# Nanobody design against a YgiT-type zinc finger protein

The target is a YgiT-type zinc finger protein from Cyanophyceae.

Target sequence: MLPIDKCVVCNGNLLETNVTEIIKGGGNTATLKVKALVCQNCGERFYHADTIRRFETIKLKLEKQETQDLIPVGQSFEVA

Starting nanobody, numbered sequentially like the target: EVQLVESGGGLVRAGGSLRLSCAASLRSSGIRFLLAGWFRQDPGKEREFVAAIYSRDGSTSYPDSVKGRFTISKDNARNAVYLQMNNLKPEDTAVYYCAVFVYRLDSSIYIFYWGQGTQVTVSS

Predicted complex (target, then binder):
Amino acid sequence: MLPIDKCVVCNGNLLETNVTEIIKGGGNTATLKVKALVCQNCGERFYHADTIRRFETIKLKLEKQETQDLIPVGQSFEVA
Amino acid sequence: EVQLVESGGGLVRAGGSLRLSCAASLRSSGIRFLLAGWFRQDPGKEREFVAAIYSRDGSTSYPDSVKGRFTISKDNARNAVYLQMNNLKPEDTAVYYCAVFVYRLDSSIYIFYWGQGTQVTVSS
């Protein structure tokens, strides 16, 4: 269904799939699963504008420490 | 942020011509256009590729169903993309959508946008 099945970077084939993205802010890391167009040759990811707006909203929440409605998923450690 | 507005659709008799326009307005700096295109969709069906133009070299691409009849072009000064449709047939009836792929320099992200669509109706 993709109007151009070819990557604008390398001309490889594009596939719409779910990817896991990582958003960092305020010393926190959040992950979420989103749809993207992913080039099967070079791995480049293309996002719909609505997805980018969602990333920006999440980043602002993290920067403001508004994490009470997020689900903790693990621990991070600093290596000394 | 990019906003896309299509225009130029309407009712035309078979064999006629229409020119579609897609104006892109930028709400932020640092956007590089990579590719613009036109797509069409009948009710209940998936969107069909119609035409694309690459910003890098100006090359164009068309499916066989419209090749020789449709021409995509761009006006970089106005951030506009056009679709000239000649020798229209009833099977060209659809909602036509503009789409652009951009690169956002400050975040190194590739983004695509769709327009709202414009109706083209070709009567026999």

Every structure and binding outcome here is a prediction, with no measured affinities behind it.

## CDR3 at the target's strand and helix

Problem: How does the first trial, I111V+F112L, compare with its parent, the starting design?

Solution: It underperforms badly in silico, with no reliable binding pose. In the parent, binder Ile111 touches target Ala49 and Ile52. Binder Phe112 lies against target Leu37, Phe46, Tyr47 and His48, forming backbone hydrogen bonds with Tyr47 and Ala49. Either change could be responsible.

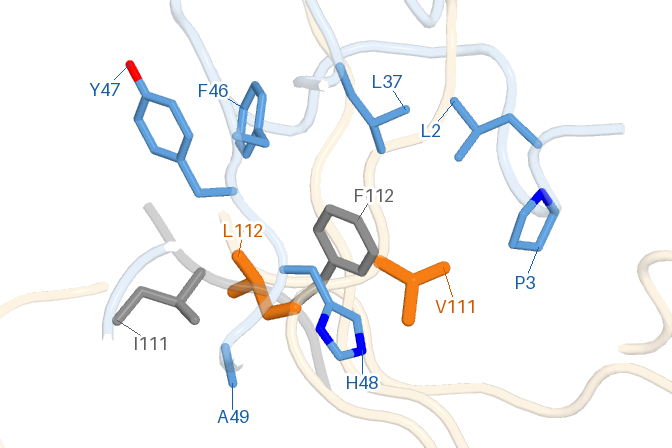
I111V+F112L overlaid on the parent's pose near target Leu37, Phe46 and Ala49, with old side chains gray, new ones orange and target residues blue. Dashes in these pictures mark polar contacts in a single prediction; the text goes by what most predictions agree on, which may be fewer bonds.

Problem: What does Y113D do?

Solution: It outperforms the parent in silico and replaces it. Binder Tyr113 only rests on target Ala49. Aspartate keeps that contact and adds a hydrogen bond to target His48, the likely source of the gain.

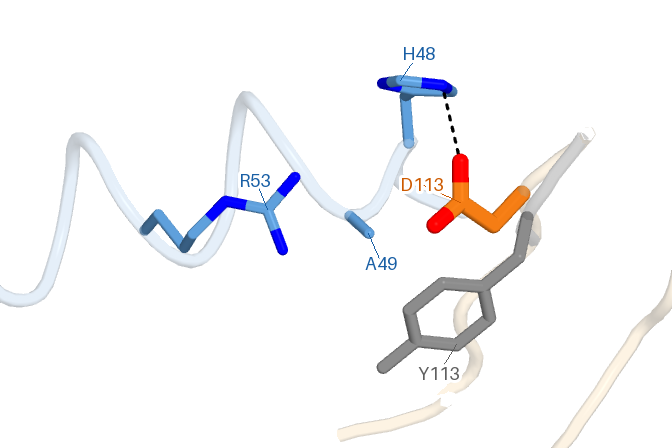
Y113D beside target His48 and Ala49.

Problem: How does I109Q+F112W fare?

Solution: It greatly underperforms, yielding no dependable pose. Glutamine puts a polar group where binder Ile109 meets target Ile52, and tryptophan may be too bulky beside target Leu37 and Phe46. This trial cannot separate the two.

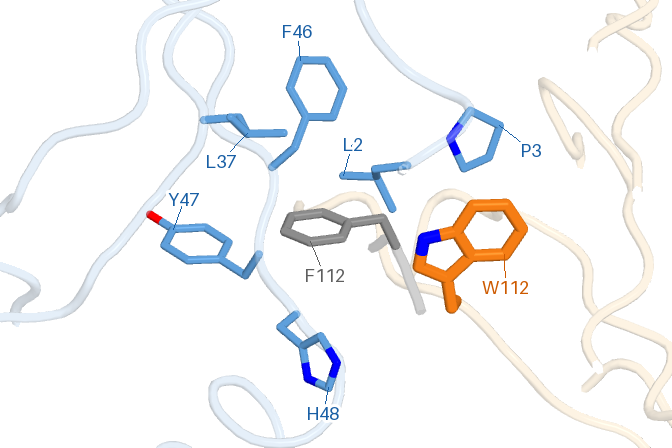
F112W near target Leu37, Phe46 and His48.

Problem: What happens with I111L?

Solution: The variant underperforms. Leucine still reaches target Ile52 but loses Ala49, suggesting that branching near the backbone fits better. Binder Glu1 also ends up near the like-charged target Glu56.

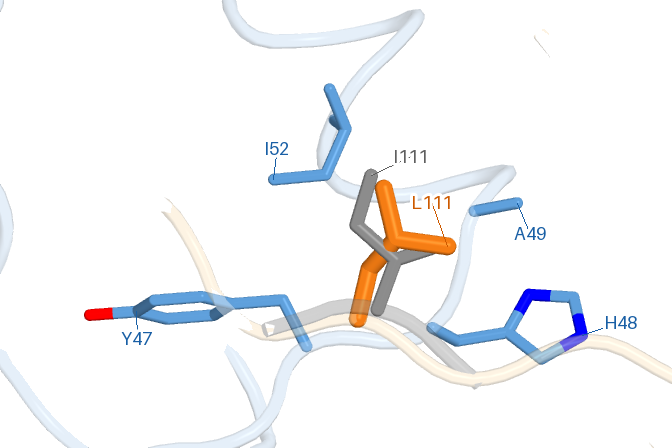
I111L beside target Ala49 and Ile52.

## CDR1 and the flanks of CDR3

Problem: What follows from L34F, in CDR1?

Solution: The parent outperforms it by a wide margin. Both side chains touch target Val8, so the contacts do not explain the drop.

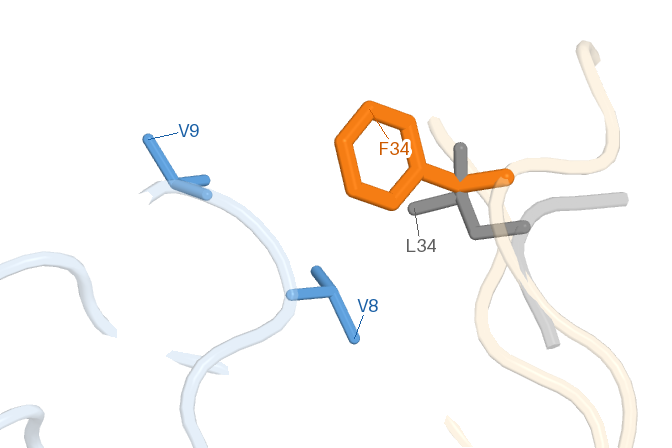
L34F near target Val8 and Val9.

Problem: How does F101W+R104L compare?

Solution: It underperforms in silico. Binder Phe101 touches target Pro3, Ile4, Leu37 and Phe46, whereas tryptophan keeps only Ile4 and Phe46. Leucine gives up binder Arg104's salt bridge to target Glu56, and binder Ile111 loses target Ala49. Any of these losses could matter.

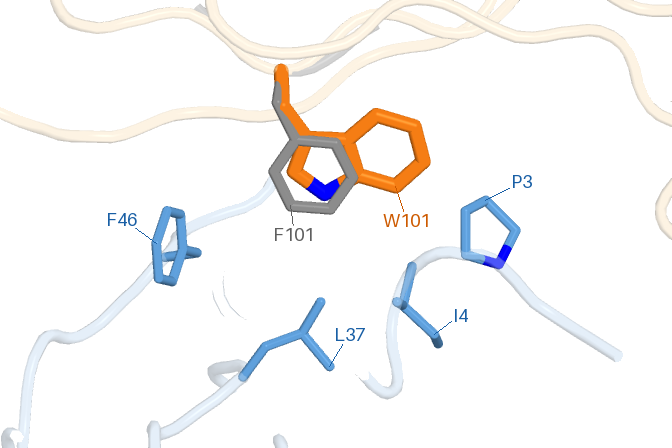
F101W among target Pro3, Ile4, Leu37 and Phe46.

Problem: What is the effect of Y110K?

Solution: Lysine underperforms tyrosine. Binder Tyr110 covers target Val9, Glu44 and Phe46, and its backbone bonds to Tyr47. Lysine loses only Val9 and gains a salt bridge with Glu44, which apparently cannot make up for the ring.

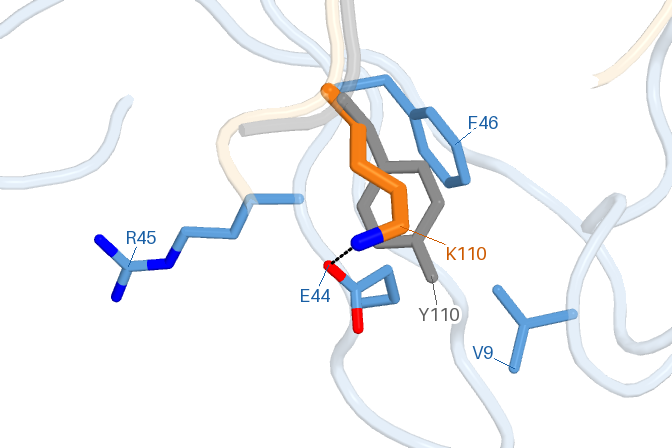
Y110K beside target Val9, Glu44 and Phe46.

Problem: Where does D113N leave the design?

Solution: It underperforms severely, and no pose is trustworthy. Asparagine is about the size of aspartate but neutral, so the charge may be important to the interaction with target His48.

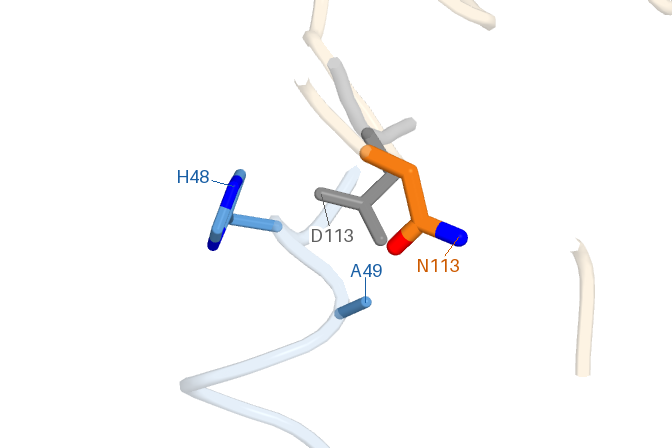
D113N overlaid on the parent's pose near target His48 and Ala49.

## Around target Phe46 and Tyr47

Problem: What comes of I109Y+F112Y?

Solution: The pair outperforms in silico and becomes the parent. Binder Ile109 touches only target Ile52, while tyrosine also reaches Tyr47 and Phe55. Binder Tyr112 preserves phenylalanine's contacts and backbone bonds. The broader packing at 109 plausibly helps, though neither change is tested alone.

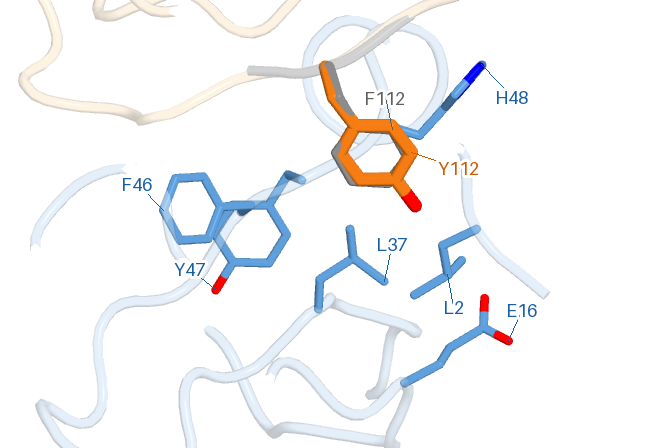
F112Y among target Leu37, Phe46, Tyr47 and His48.

Problem: How does L34S+Y112N perform?

Solution: It underperforms heavily, without a credible pose. Small polar side chains replace both the leucine on target Val8 and the ring on target Leu37 and Phe46. Lost hydrophobic packing at either site could explain this.

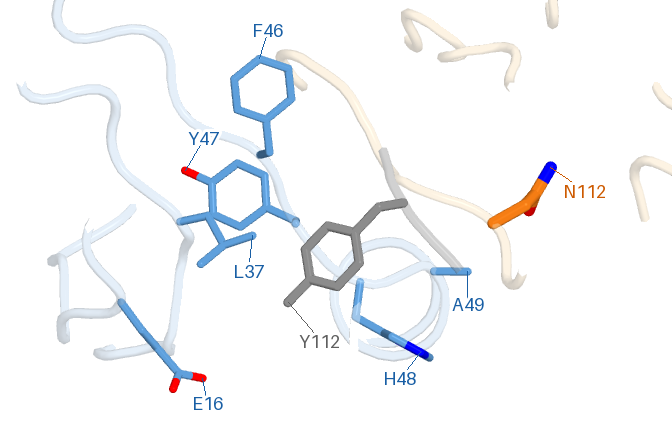
Y112N near target Leu37, Phe46 and His48.

Problem: What about Y112R?

Solution: The parent far outperforms this variant, which has no reliable pose. Arginine brings a flexible, charged side chain to the largely nonpolar site at target Leu37 and Phe46, probably a poor match.

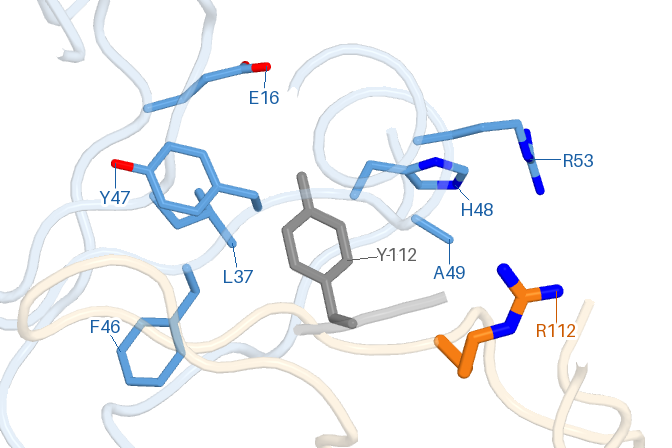
Y112R near target Leu37, Phe46 and His48.

Problem: What does Y110R bring?

Solution: Arginine underperforms in silico. It keeps tyrosine's contacts, including target Val9, and adds a salt bridge to Glu44, while binder Phe49 loses target Ile4. Taken with lysine, this suggests that the ring is worth more than a charge pair.

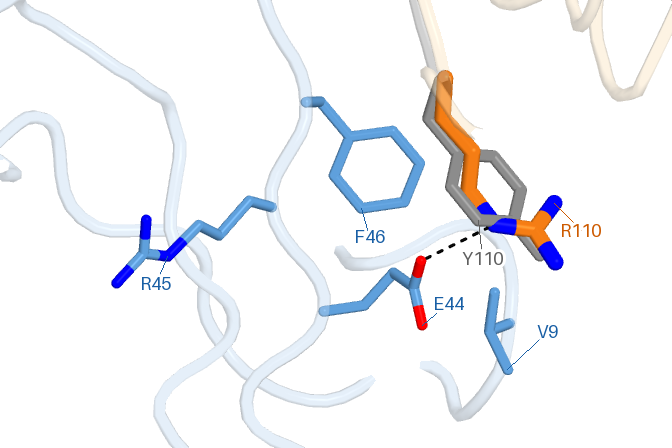
Y110R beside target Val9, Glu44 and Phe46.

Problem: How does Y112L turn out?

Solution: It underperforms drastically, with no convincing pose. Hydrophobicity alone seems insufficient against target Leu37, Phe46 and His48, where a flat ring has fitted. Leucine here may also account for the first trial's result.

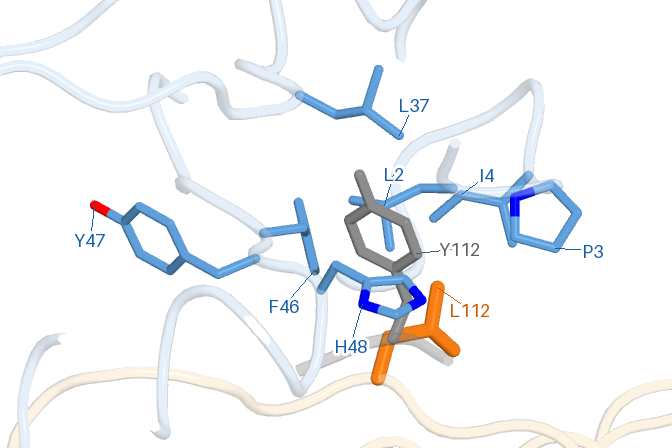
Y112L near target Leu37, Phe46 and His48.

## CDR3 and its surroundings

Problem: What does F101I change?

Solution: Isoleucine outperforms phenylalanine in silico, giving a new parent. It keeps the ring's contacts with target Ile4, Val8 and Phe46 but drops Leu37, and binder Phe49 loses target Ile4. The contacts do not explain the gain, although a compact side chain may fit this hydrophobic patch more easily.

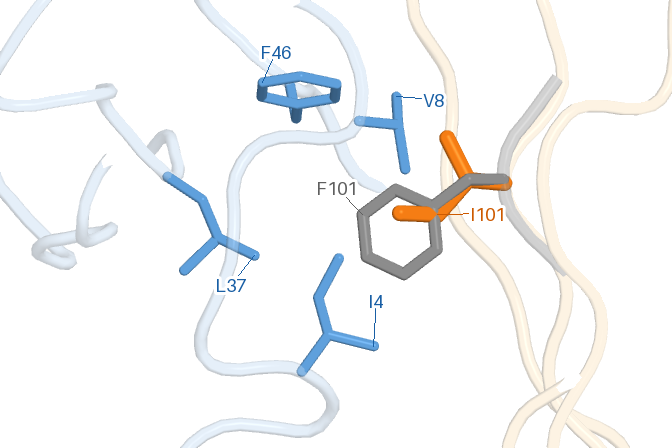
F101I among target Ile4, Val8, Leu37 and Phe46.

Problem: How does Y103K fare?

Solution: It underperforms the parent. Neither side chain touches the target consistently, but binder Trp114 loses target His48. The effect may be indirect, through the shape of CDR3.

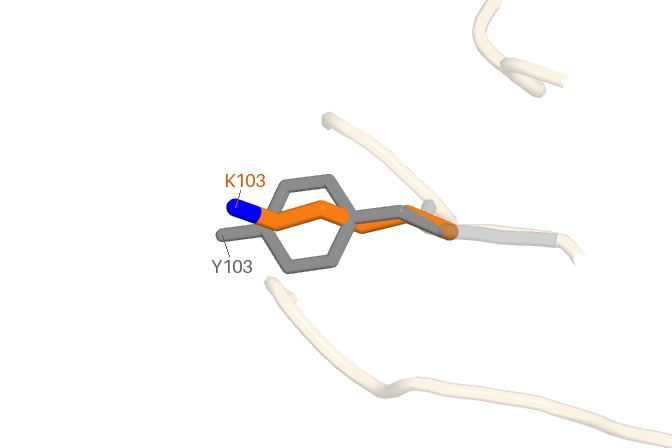
Y103K, with no target residue close enough to draw.

Problem: What results from A36S+I111V?

Solution: This variant outperforms the parent and takes its place. Binder position 36, in CDR1, has no lasting target contact before or after. Valine, branched like isoleucine, retains target Ala49 and Ile52. The contacts reveal neither the cause nor which change deserves credit.

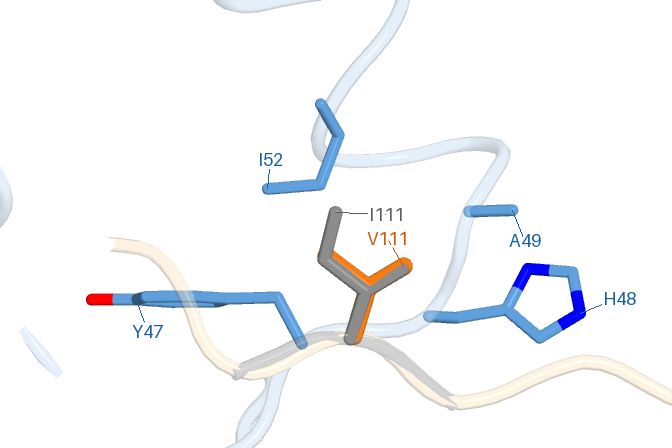
I111V beside target Ala49 and Ile52.

Problem: How does Y110I+D113S compare?

Solution: It underperforms sharply in silico. Isoleucine keeps target Glu44, Phe46 and the backbone bond to Tyr47, but loses Val9. Serine only grazes target His48 and Ala49, without aspartate's hydrogen bond. Both losses may contribute.

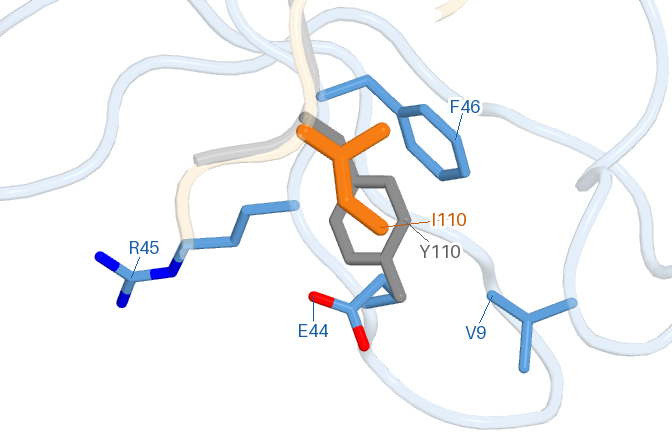
Y110I beside target Val9, Glu44 and Phe46.

## The whole interface

The best design carries A36S+F101I+I109Y+I111V+F112Y+Y113D. It far outperforms the starting nanobody in silico, and its interface is predicted with confidence.

Final sequence: EVQLVESGGGLVRAGGSLRLSCAASLRSSGIRFLLSGWFRQDPGKEREFVAAIYSRDGSTSYPDSVKGRFTISKDNARNAVYLQMNNLKPEDTAVYYCAVIVYRLDSSYYVYDWGQGTQVTVSS

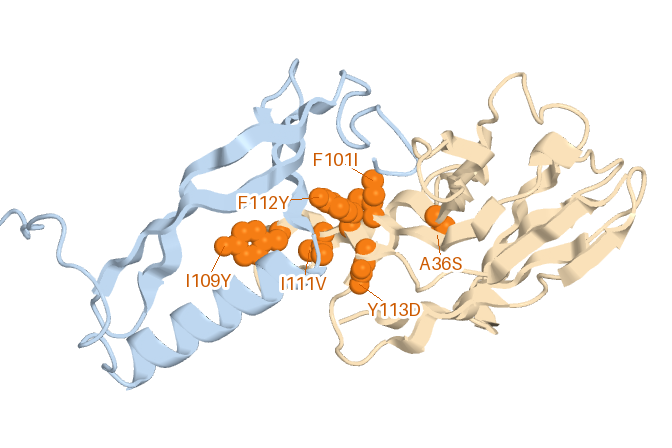
The final complex, with the target pale blue, the binder pale orange and side chains that differ from the start as orange spheres.

The predictions favor a CDR3 whose backbone pairs with target Tyr47 and Ala49 through binder positions 110 and 112. They favor tyrosine at 110, over target Val9, Glu44 and Phe46, and phenylalanine or tyrosine at 112, against Leu37, Phe46 and His48. Binder position 113 does best with aspartate, bonded to target His48.

Along the target's helix, the favored design has binder Tyr109 on Ile52 and Phe55, and a side chain branched near the backbone at 111 on Ala49 and Ile52. It retains salt bridges from binder Arg104 to target Glu56 and from binder Glu1 to target Arg53. Around target Ile4 and Val8, aliphatic side chains are preferred: isoleucine at binder 101 and leucine at 34.

The predictions argue against losing the ring at binder 112, trading Tyr110 for a positive charge, or neutralizing Asp113. They also disfavor phenylalanine at 34, leucine at 111 and lysine at 103.